User: A lysine beside a patch of methionines and leucines marks this site on Sperm flagellar protein 1. How does my minibinder meet it?

Target: MANRELDEESLQELYGWVDAIPLSRPKKNITRDFSDGVLAAEVVKFYFPKMVEMHNYVPANSTQQKLSNWGHLNRKVLNKLNFSIPEDMIRKIVQCTPGMVELVLLPLRQKIEEKQKQSKVSLHRCVPQFPRFQNRPARPSQRVGGG

Starting binder: MSSRRLERIIRFAIRIIRRVIREIRRLIRRIRNAGNGSRGERRRERRYLRQLISNLRVLEQFLRFLLREYAEQQQ

Predicted structure:
């Protein structure tokens, strides 16, 4: 019962995190809006401005340009976060396959938070007591669940 | 990465995998029950099935990655 809600909570946490970041385009359909890779680059740019050169990412409607954006991000930026997206997954994201971009954004968020802790530059761990969703006792009370 | 957050991501990946498997089962059932009409319809159905199987393979590979991260975090 509660386990069903845990999956929902993870998505709501992700969507809240994305909504808090000032992005150049409306965040109405995460699958479509992130399909060209530009918003993902903006997310990383928001936290690590020196890691991302936005001129390398061109807003795109063509599959070829979308693959280029994601590929460049993967090689030049995500690699520095100790994160890499399989090429086949990039293709599914570009094709707007439901759920694929969330599967990338969830661990991307984790890697960003890890790098922030390492640098200690940021008092912007503005959601470190996360999860607030959270009012549920997220509860490890049961056993090993929830770590 | 916290163990709790990684566990949630793993659960989400499994939910997507289960949805893809259900769709594969629906499609196979439709193919079995159909008087499949035209050659074009059969071709579209086969392409969609290949796409779903491809999605499942990508999801399984990603789930394996997440499970390795989870095991390492337990250390």
């Amino acid at each position: 019962m509660a386990n069903r809600e845990l999956d929902e909570e993870s998505l709501q946490e992700l969507y809240g995190w994305v909504d808090a970041i000032p992005l150049s385009r409306p965040k109405k359909n995460i699958t479509r809006d992130f399909s060209d890779g530009v918003l993902a680059a903006e997310v990383v740019k928001f936290y690590f401005p020196k890691m991302v050169e936005m001129h390398n990412y061109v807003p795109a409607n063509s599959t070829q340009q979308k693959l280029s954006n994601w590929g460049h991000l993967n090689r030049k930026v995500l690699n520095k976060l100790n994160f890499s997206i399989p090429e086949d997954m990039i293709r599914k994201i570009v094709q707007c396959t439901p759920g694929m971009v969330e599967l990338v954004l969830l661990p991307l968020r984790q890697k960003i938070e890890e790098k922030q802790k390492q640098s200690k530059v940021s008092l912007h761990r503005c959601v470190p007591q996360f999860p607030r969703f959270q009012n549920r006792p997220a509860r490890p009370s049961q056993r090993v669940g929830g770590g | 990465m916290s163990s709790r957050r990684l566990e949630r991501i793993i659960r989400f990946a499994i939910r997507i995998i289960r949805r893809v498997i259900r769709e594969i089962r629906r499609l196979i059932r439709r193919i079995r029950n159909a008087g499949n009409g035209s050659r074009g319809e059969r071709r579209r159905e086969r392409r969609y099935l290949r796409q779903l199987i491809s999605n499942l393979r990508v999801l399984e590979q990603f789930l394996r990655f997440l499970l390795r991260e989870y095991a390492e975090q337990q250390q």

Advisor: Binder Ser54 and Asn55 hydrogen-bond to that lysine, Lys92, while two binder helices cover target Met89, Met100, Leu103 and Leu106. All structures and binding effects here are computed predictions, not laboratory measurements. Mutated residues always belong to the binder, and their contact partners to the target.

User: What happens to binding with isoleucine in place of Arg4, glutamine in place of Ile9 and leucine in place of Arg11?

Advisor: Ile9 rests on Leu106 and Pro107, Arg11 grazes Asn3, Leu6 and Asp7, and Arg4 has no lasting partner. Binding likely drops sharply, with no reliable pose. Polar glutamine may suit that hydrophobic patch poorly.

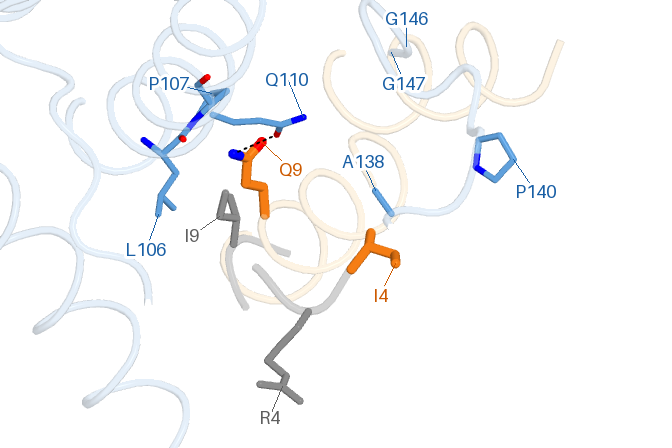
Glutamine in place of Ile9 and isoleucine in place of Arg4, with target Leu106 and Pro107 (old side chains gray, new orange, target blue). In every panel, a dashed line is a polar contact in that particular model; the description keeps to bonds found in a majority of the models.

User: Does lysine in place of Arg8, with valine in place of Phe65, give the target a stronger partner?

Advisor: Arg8 forms a salt bridge with Glu13; Phe65 has no regular contact. Yes, a stronger partner is predicted, and this becomes the working design. Lys8 only brushes Ser10 and Val65 holds nothing, so the contacts don't explain the gain.

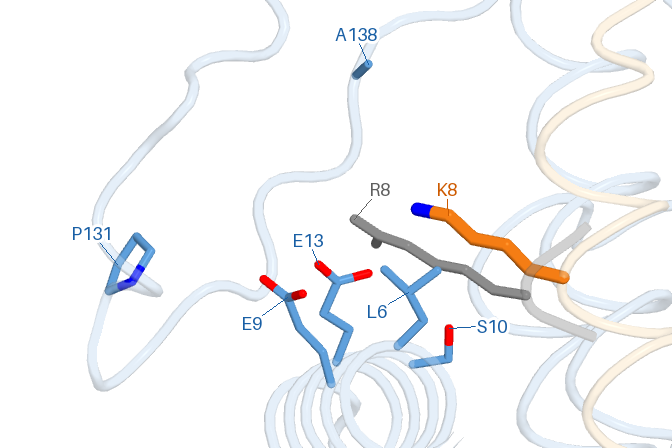
Lysine in place of Arg8, near target Ser10 and Glu13.

User: Describe the change in predicted affinity from leucine in place of Lys8 and lysine in place of Glu69.

Advisor: Lys8 skims Ser10, and Glu69 skims Lys111. Predicted affinity falls steeply, leaving the binder's placement uncertain. Lys69 might repel target Lys111.

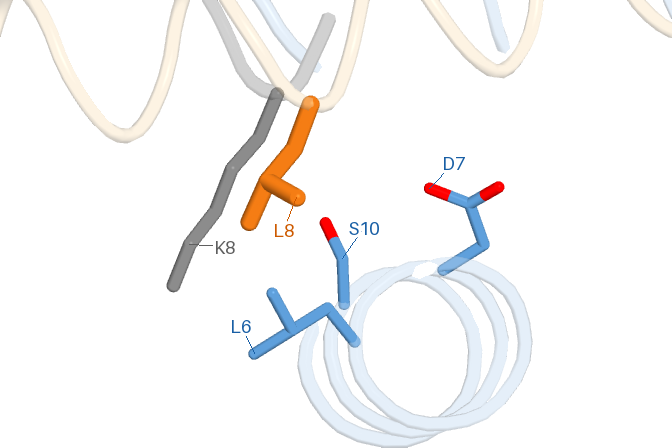
Leucine in place of Lys8, near target Leu6 and Ser10.

User: Could asparagine in place of Met1, methionine in place of Phe62 and glycine in place of Val65 weaken the interaction?

Advisor: Met1 lies against Gln110 and Glu114, Phe62 covers Pro86, Met89 and Leu103, and Val65 is unengaged. Yes, they likely weaken it greatly, and no dependable complex emerges. Losing the ring may cost packing, and glycine may loosen the helix.

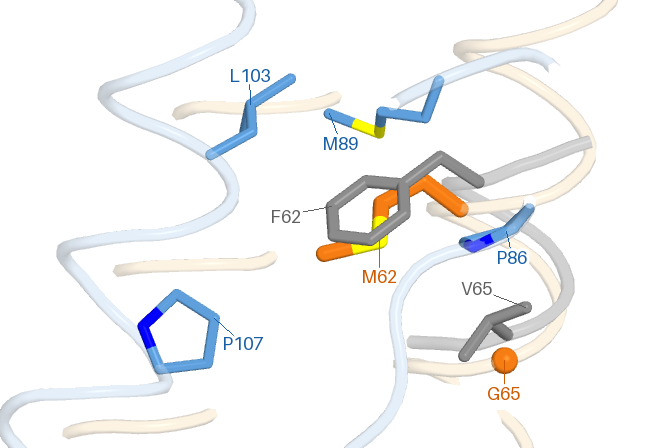
Methionine in place of Phe62 and glycine in place of Val65, near target Pro86 and Met89.

User: What happens with tryptophan in place of Phe12 and leucine in place of Phe62?

Advisor: Phe12 touches Leu11, Glu102, Leu103 and Leu106, sharing Leu103 with Phe62. Binding likely goes far down, with no convincing pose. Tryptophan may crowd its spot, or leucine underfill the other.

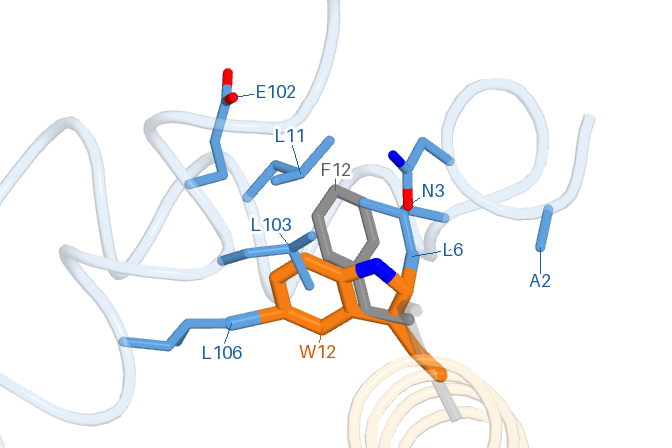
Tryptophan in place of Phe12, near target Leu103 and Leu106.

User: Does methionine in place of Ile9, with valine in place of Leu59, make a stronger partner?

Advisor: Ile9 sits on Leu106 and Pro107, and Leu59 on Met100. No, a much weaker one is predicted, without a settled position. Both replacements are hydrophobic, so shape probably matters too.

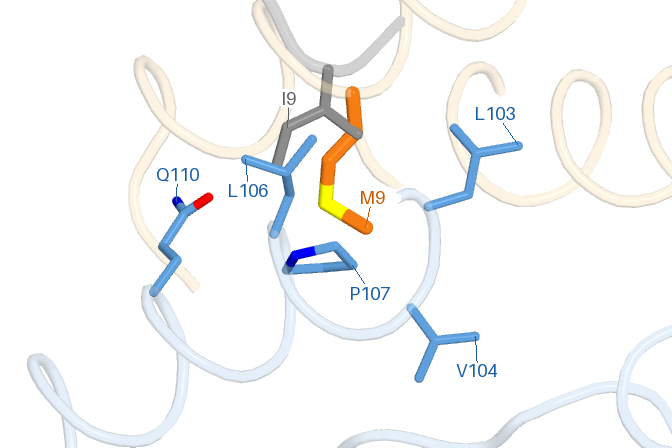
Methionine in place of Ile9, overlaid on the earlier pose near target Leu106 and Pro107.

User: Describe the affinity change with tyrosine in place of Leu6, leucine in place of Phe12 and isoleucine in place of Val58.

Advisor: Binder Leu6 grazes Gln110, Phe12 meets the target's leucines, and Val58 nestles against Asp88, Met89 and Lys92. Predicted affinity falls heavily, and the new contacts are uncertain. Position 58 may lack room for a larger residue.

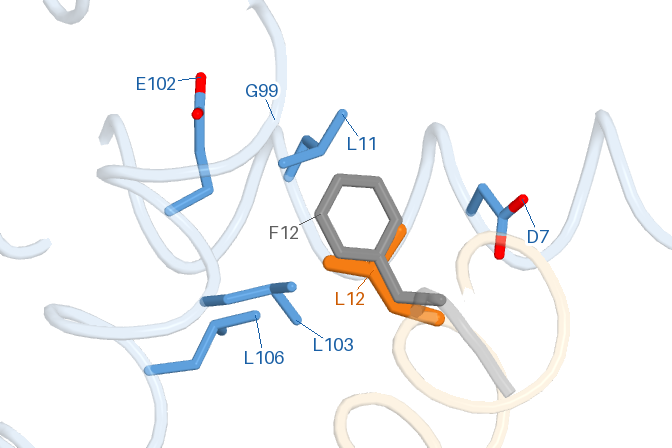
Leucine in place of Phe12, near target Leu11 and Leu103.

User: Could glutamate in place of Asn55 and arginine in place of Tyr70 weaken the interaction?

Advisor: Asn55 hydrogen-bonds to Lys92; Tyr70 has no consistent partner. Yes, they likely weaken it. Glu55 lies against Lys92, Thr97 and Met100 without a salt bridge, perhaps being too long to align its charge. Arg70 gains no contact.

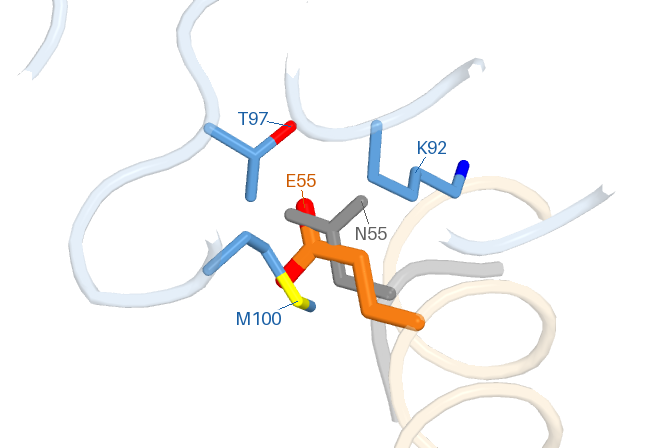
Glutamate in place of Asn55, near target Lys92, Thr97 and Met100.

User: What happens to binding with aspartate in place of Asn55 and methionine in place of Glu69?

Advisor: Asn55 has its Lys92 hydrogen bond, and Glu69 just reaches Lys111. Binding likely rises greatly, making this the working design. Asp55 forms a salt bridge with Lys92 and touches Met100, while Met69 settles against Phe83, Pro107 and Lys111. Elsewhere, binder Lys8 pairs with Glu9 and binder Arg15 bonds to Asn3's backbone. The short acid and the added hydrophobic packing may both contribute.

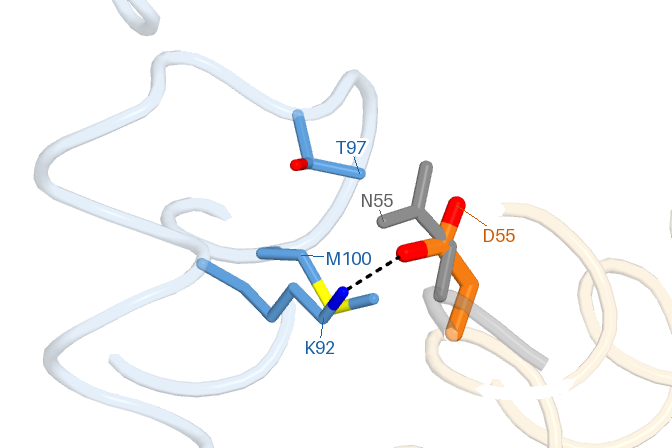
Aspartate in place of Asn55, near target Lys92 and Met100.

User: Do glutamate in place of Arg5, isoleucine in place of Phe12 and valine in place of Ile16 make a stronger partner?

Advisor: Arg5 pairs with Glu113 but sits near positive Arg109. Phe12 now touches Asp7, Leu11, Leu103 and Leu106, and Ile16 touches Leu103. Yes, a stronger partner is expected, and all three carry forward. Glu5 meets Gln110, Ile12 meets Asp7 and Leu106, and Val16 hardly reaches Leu103. Relief of charge repulsion may outweigh the reduced packing.

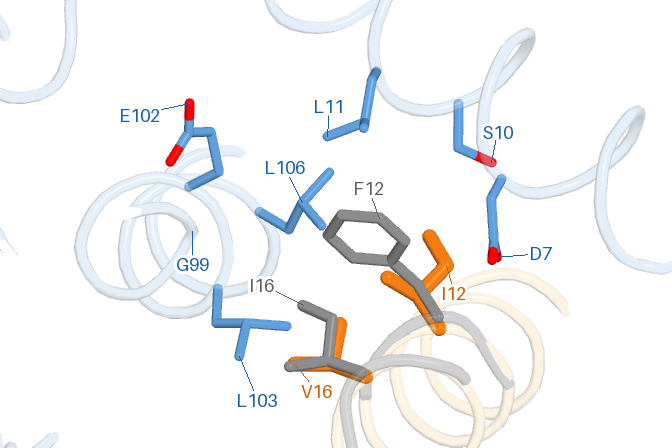
Isoleucine in place of Phe12 and valine in place of Ile16, near target Leu103 and Leu106.

User: Describe the affinity change with tyrosine in place of Lys8 and tryptophan in place of Asp55.

Advisor: Lys8 now leans on target Leu6, and Asp55 pairs with Lys92. Predicted affinity plunges, with no trustworthy pose. Tryptophan cannot keep the salt bridge, which plausibly contributes.

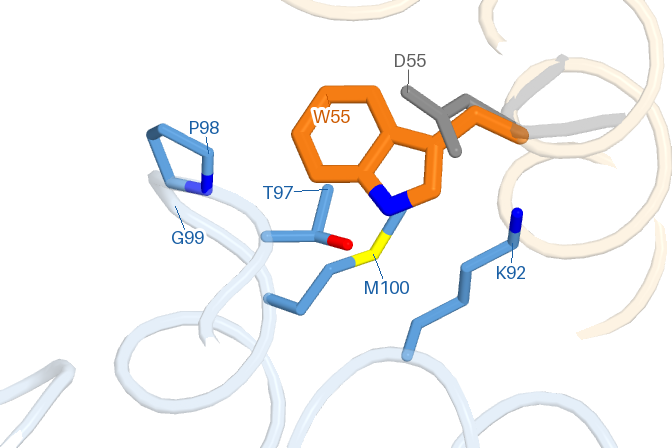
Tryptophan in place of Asp55, overlaid on the earlier pose near target Lys92 and Met100.

User: Could valine in place of Glu5 and serine in place of Arg15 weaken the interaction?

Advisor: Glu5 touches Gln110; Arg15 bonds to Asn3's backbone, lies along target Arg4 and pairs with Asp7. Weakening is unlikely; predicted binding stays similar, and the working design stands. Val5 keeps the Gln110 contact, Ser15 hydrogen-bonds to Asp7, and binder Val16 closes onto Leu103, possibly offsetting the lost salt bridge.

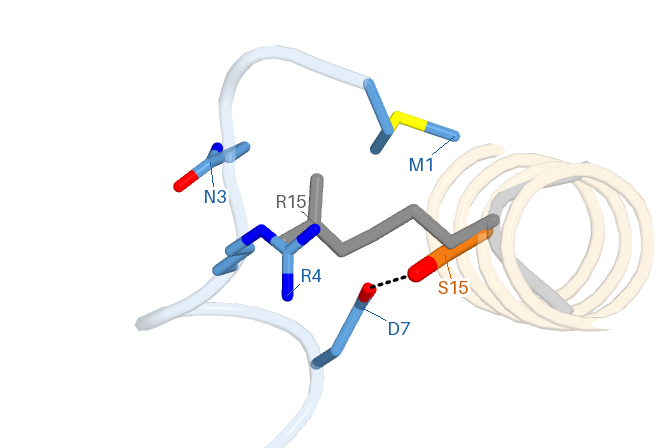
Serine in place of Arg15, near target Asn3 and Asp7.

User: What happens with phenylalanine in place of Arg11 and leucine in place of Ile12?

Advisor: Arg11 brushes target Leu6, and Ile12 contacts Asp7 and Leu106. Binding likely goes down. Phe11 finds no partner, Leu12 trades Leu106 for Leu11 and Leu103, and binder Glu5 nears Glu13. Altered packing or repulsion between those acids may be responsible.

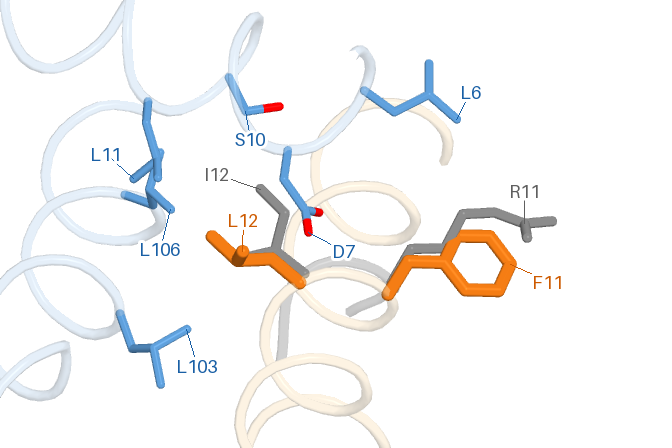
Leucine in place of Ile12 and phenylalanine in place of Arg11, near target Asp7 and Leu106.

User: Does tyrosine in place of Ser54, with arginine in place of Val58, make a stronger partner?

Advisor: Ser54 hydrogen-bonds to Lys92, which Val58 also touches. No, a far weaker one is predicted, with no clear docking. Both larger residues may crowd Lys92, and arginine could repel it.

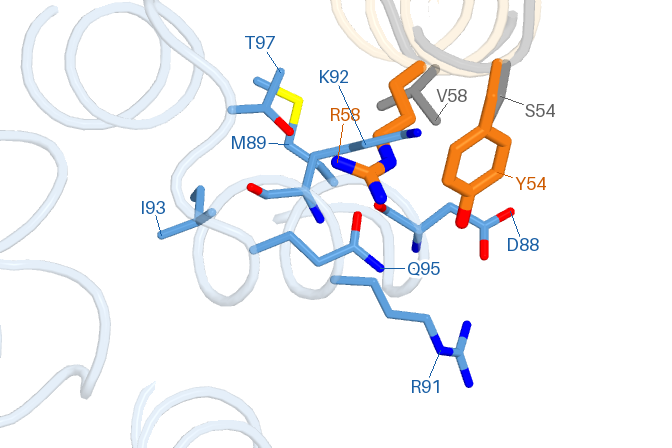
Arginine in place of Val58 and tyrosine in place of Ser54, overlaid on the earlier pose near target Lys92.

User: Describe the affinity change with tyrosine in place of Val58 and glutamine in place of Val65.

Advisor: Val58 fits against Asp88, Met89 and Lys92, and Val65 now touches Pro86. Predicted affinity falls sharply, and this variant cannot be placed reliably. Crowding at 58 is again plausible, as is lost hydrophobic contact at 65.

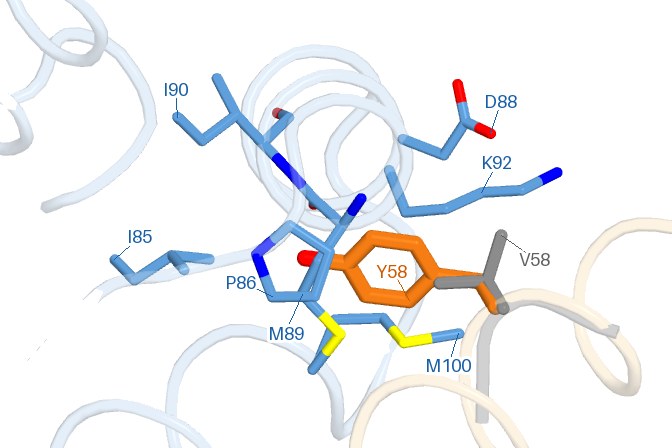
Tyrosine in place of Val58, overlaid on the earlier pose near target Asp88, Met89 and Lys92.

User: Could phenylalanine in place of Lys8 and asparagine in place of Arg15 weaken the interaction?

Advisor: Lys8 contacts target Leu6, and Arg15 holds target Asn3, Arg4 and Asp7. Yes, they likely weaken it severely, leaving the pose unresolved. Since a variant with serine at 15 holds steady, the ring at 8 may be the greater problem.

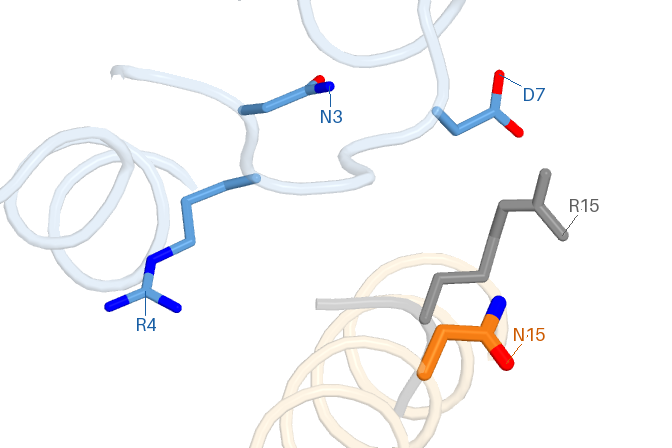
Asparagine in place of Arg15, near target Asn3, Arg4 and Asp7.

User: What happens with tyrosine in place of Arg15 and lysine in place of Leu66?

Advisor: Arg15 has those same partners, and Leu66 rests on Pro107. Binding likely goes far down, with no credible arrangement. Tyrosine gives up the salt bridge, and lysine may put charge against a nonpolar surface.

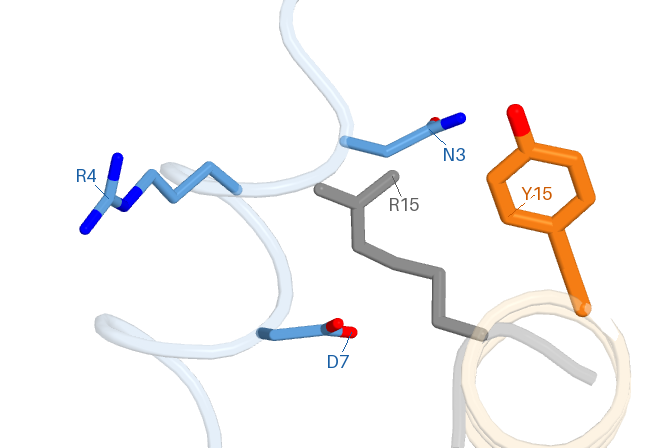
Tyrosine in place of Arg15, overlaid on the earlier pose near target Asn3 and Asp7.

User: Which design is best overall, and what does this target want?

Advisor: The working design, carrying Glu5, Lys8, Ile12, Val16, Asp55, Val65 and Met69, is predicted to bind far better than the start, with a confidently modelled interface.

Final binder: MSSRELEKIIRIAIRVIRRVIREIRRLIRRIRNAGNGSRGERRRERRYLRQLISDLRVLEQFLRVLLRMYAEQQQ

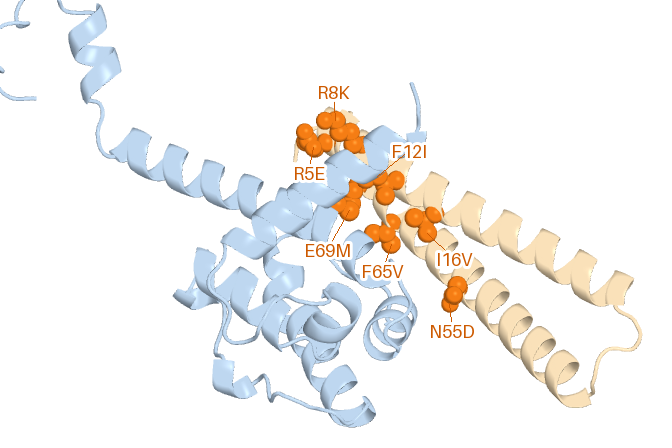
The final complex, target pale blue and binder pale orange, with side chains changed from the start as orange spheres.

On the binder's second helix, the predictions favor short polar residues, Ser54 and Asp55, at target Lys92, with compact Val58 alongside. Hydrophobic Leu59, Phe62, Val65, Leu66 and Met69 cover the surface around target Phe83, Pro86, Met89, Met100 and Pro107. On the first helix, they favor branched Ile9 and Ile12 against target Leu106, lysine at 8, and arginine or serine at 15 facing target Asp7.

They disfavor variants with larger residues at 58, glutamate or tryptophan at 55, leucine or aromatics at 8, or replacements for Ile9 or Phe62. Every mutation comes with others, so each single-position preference remains an inference.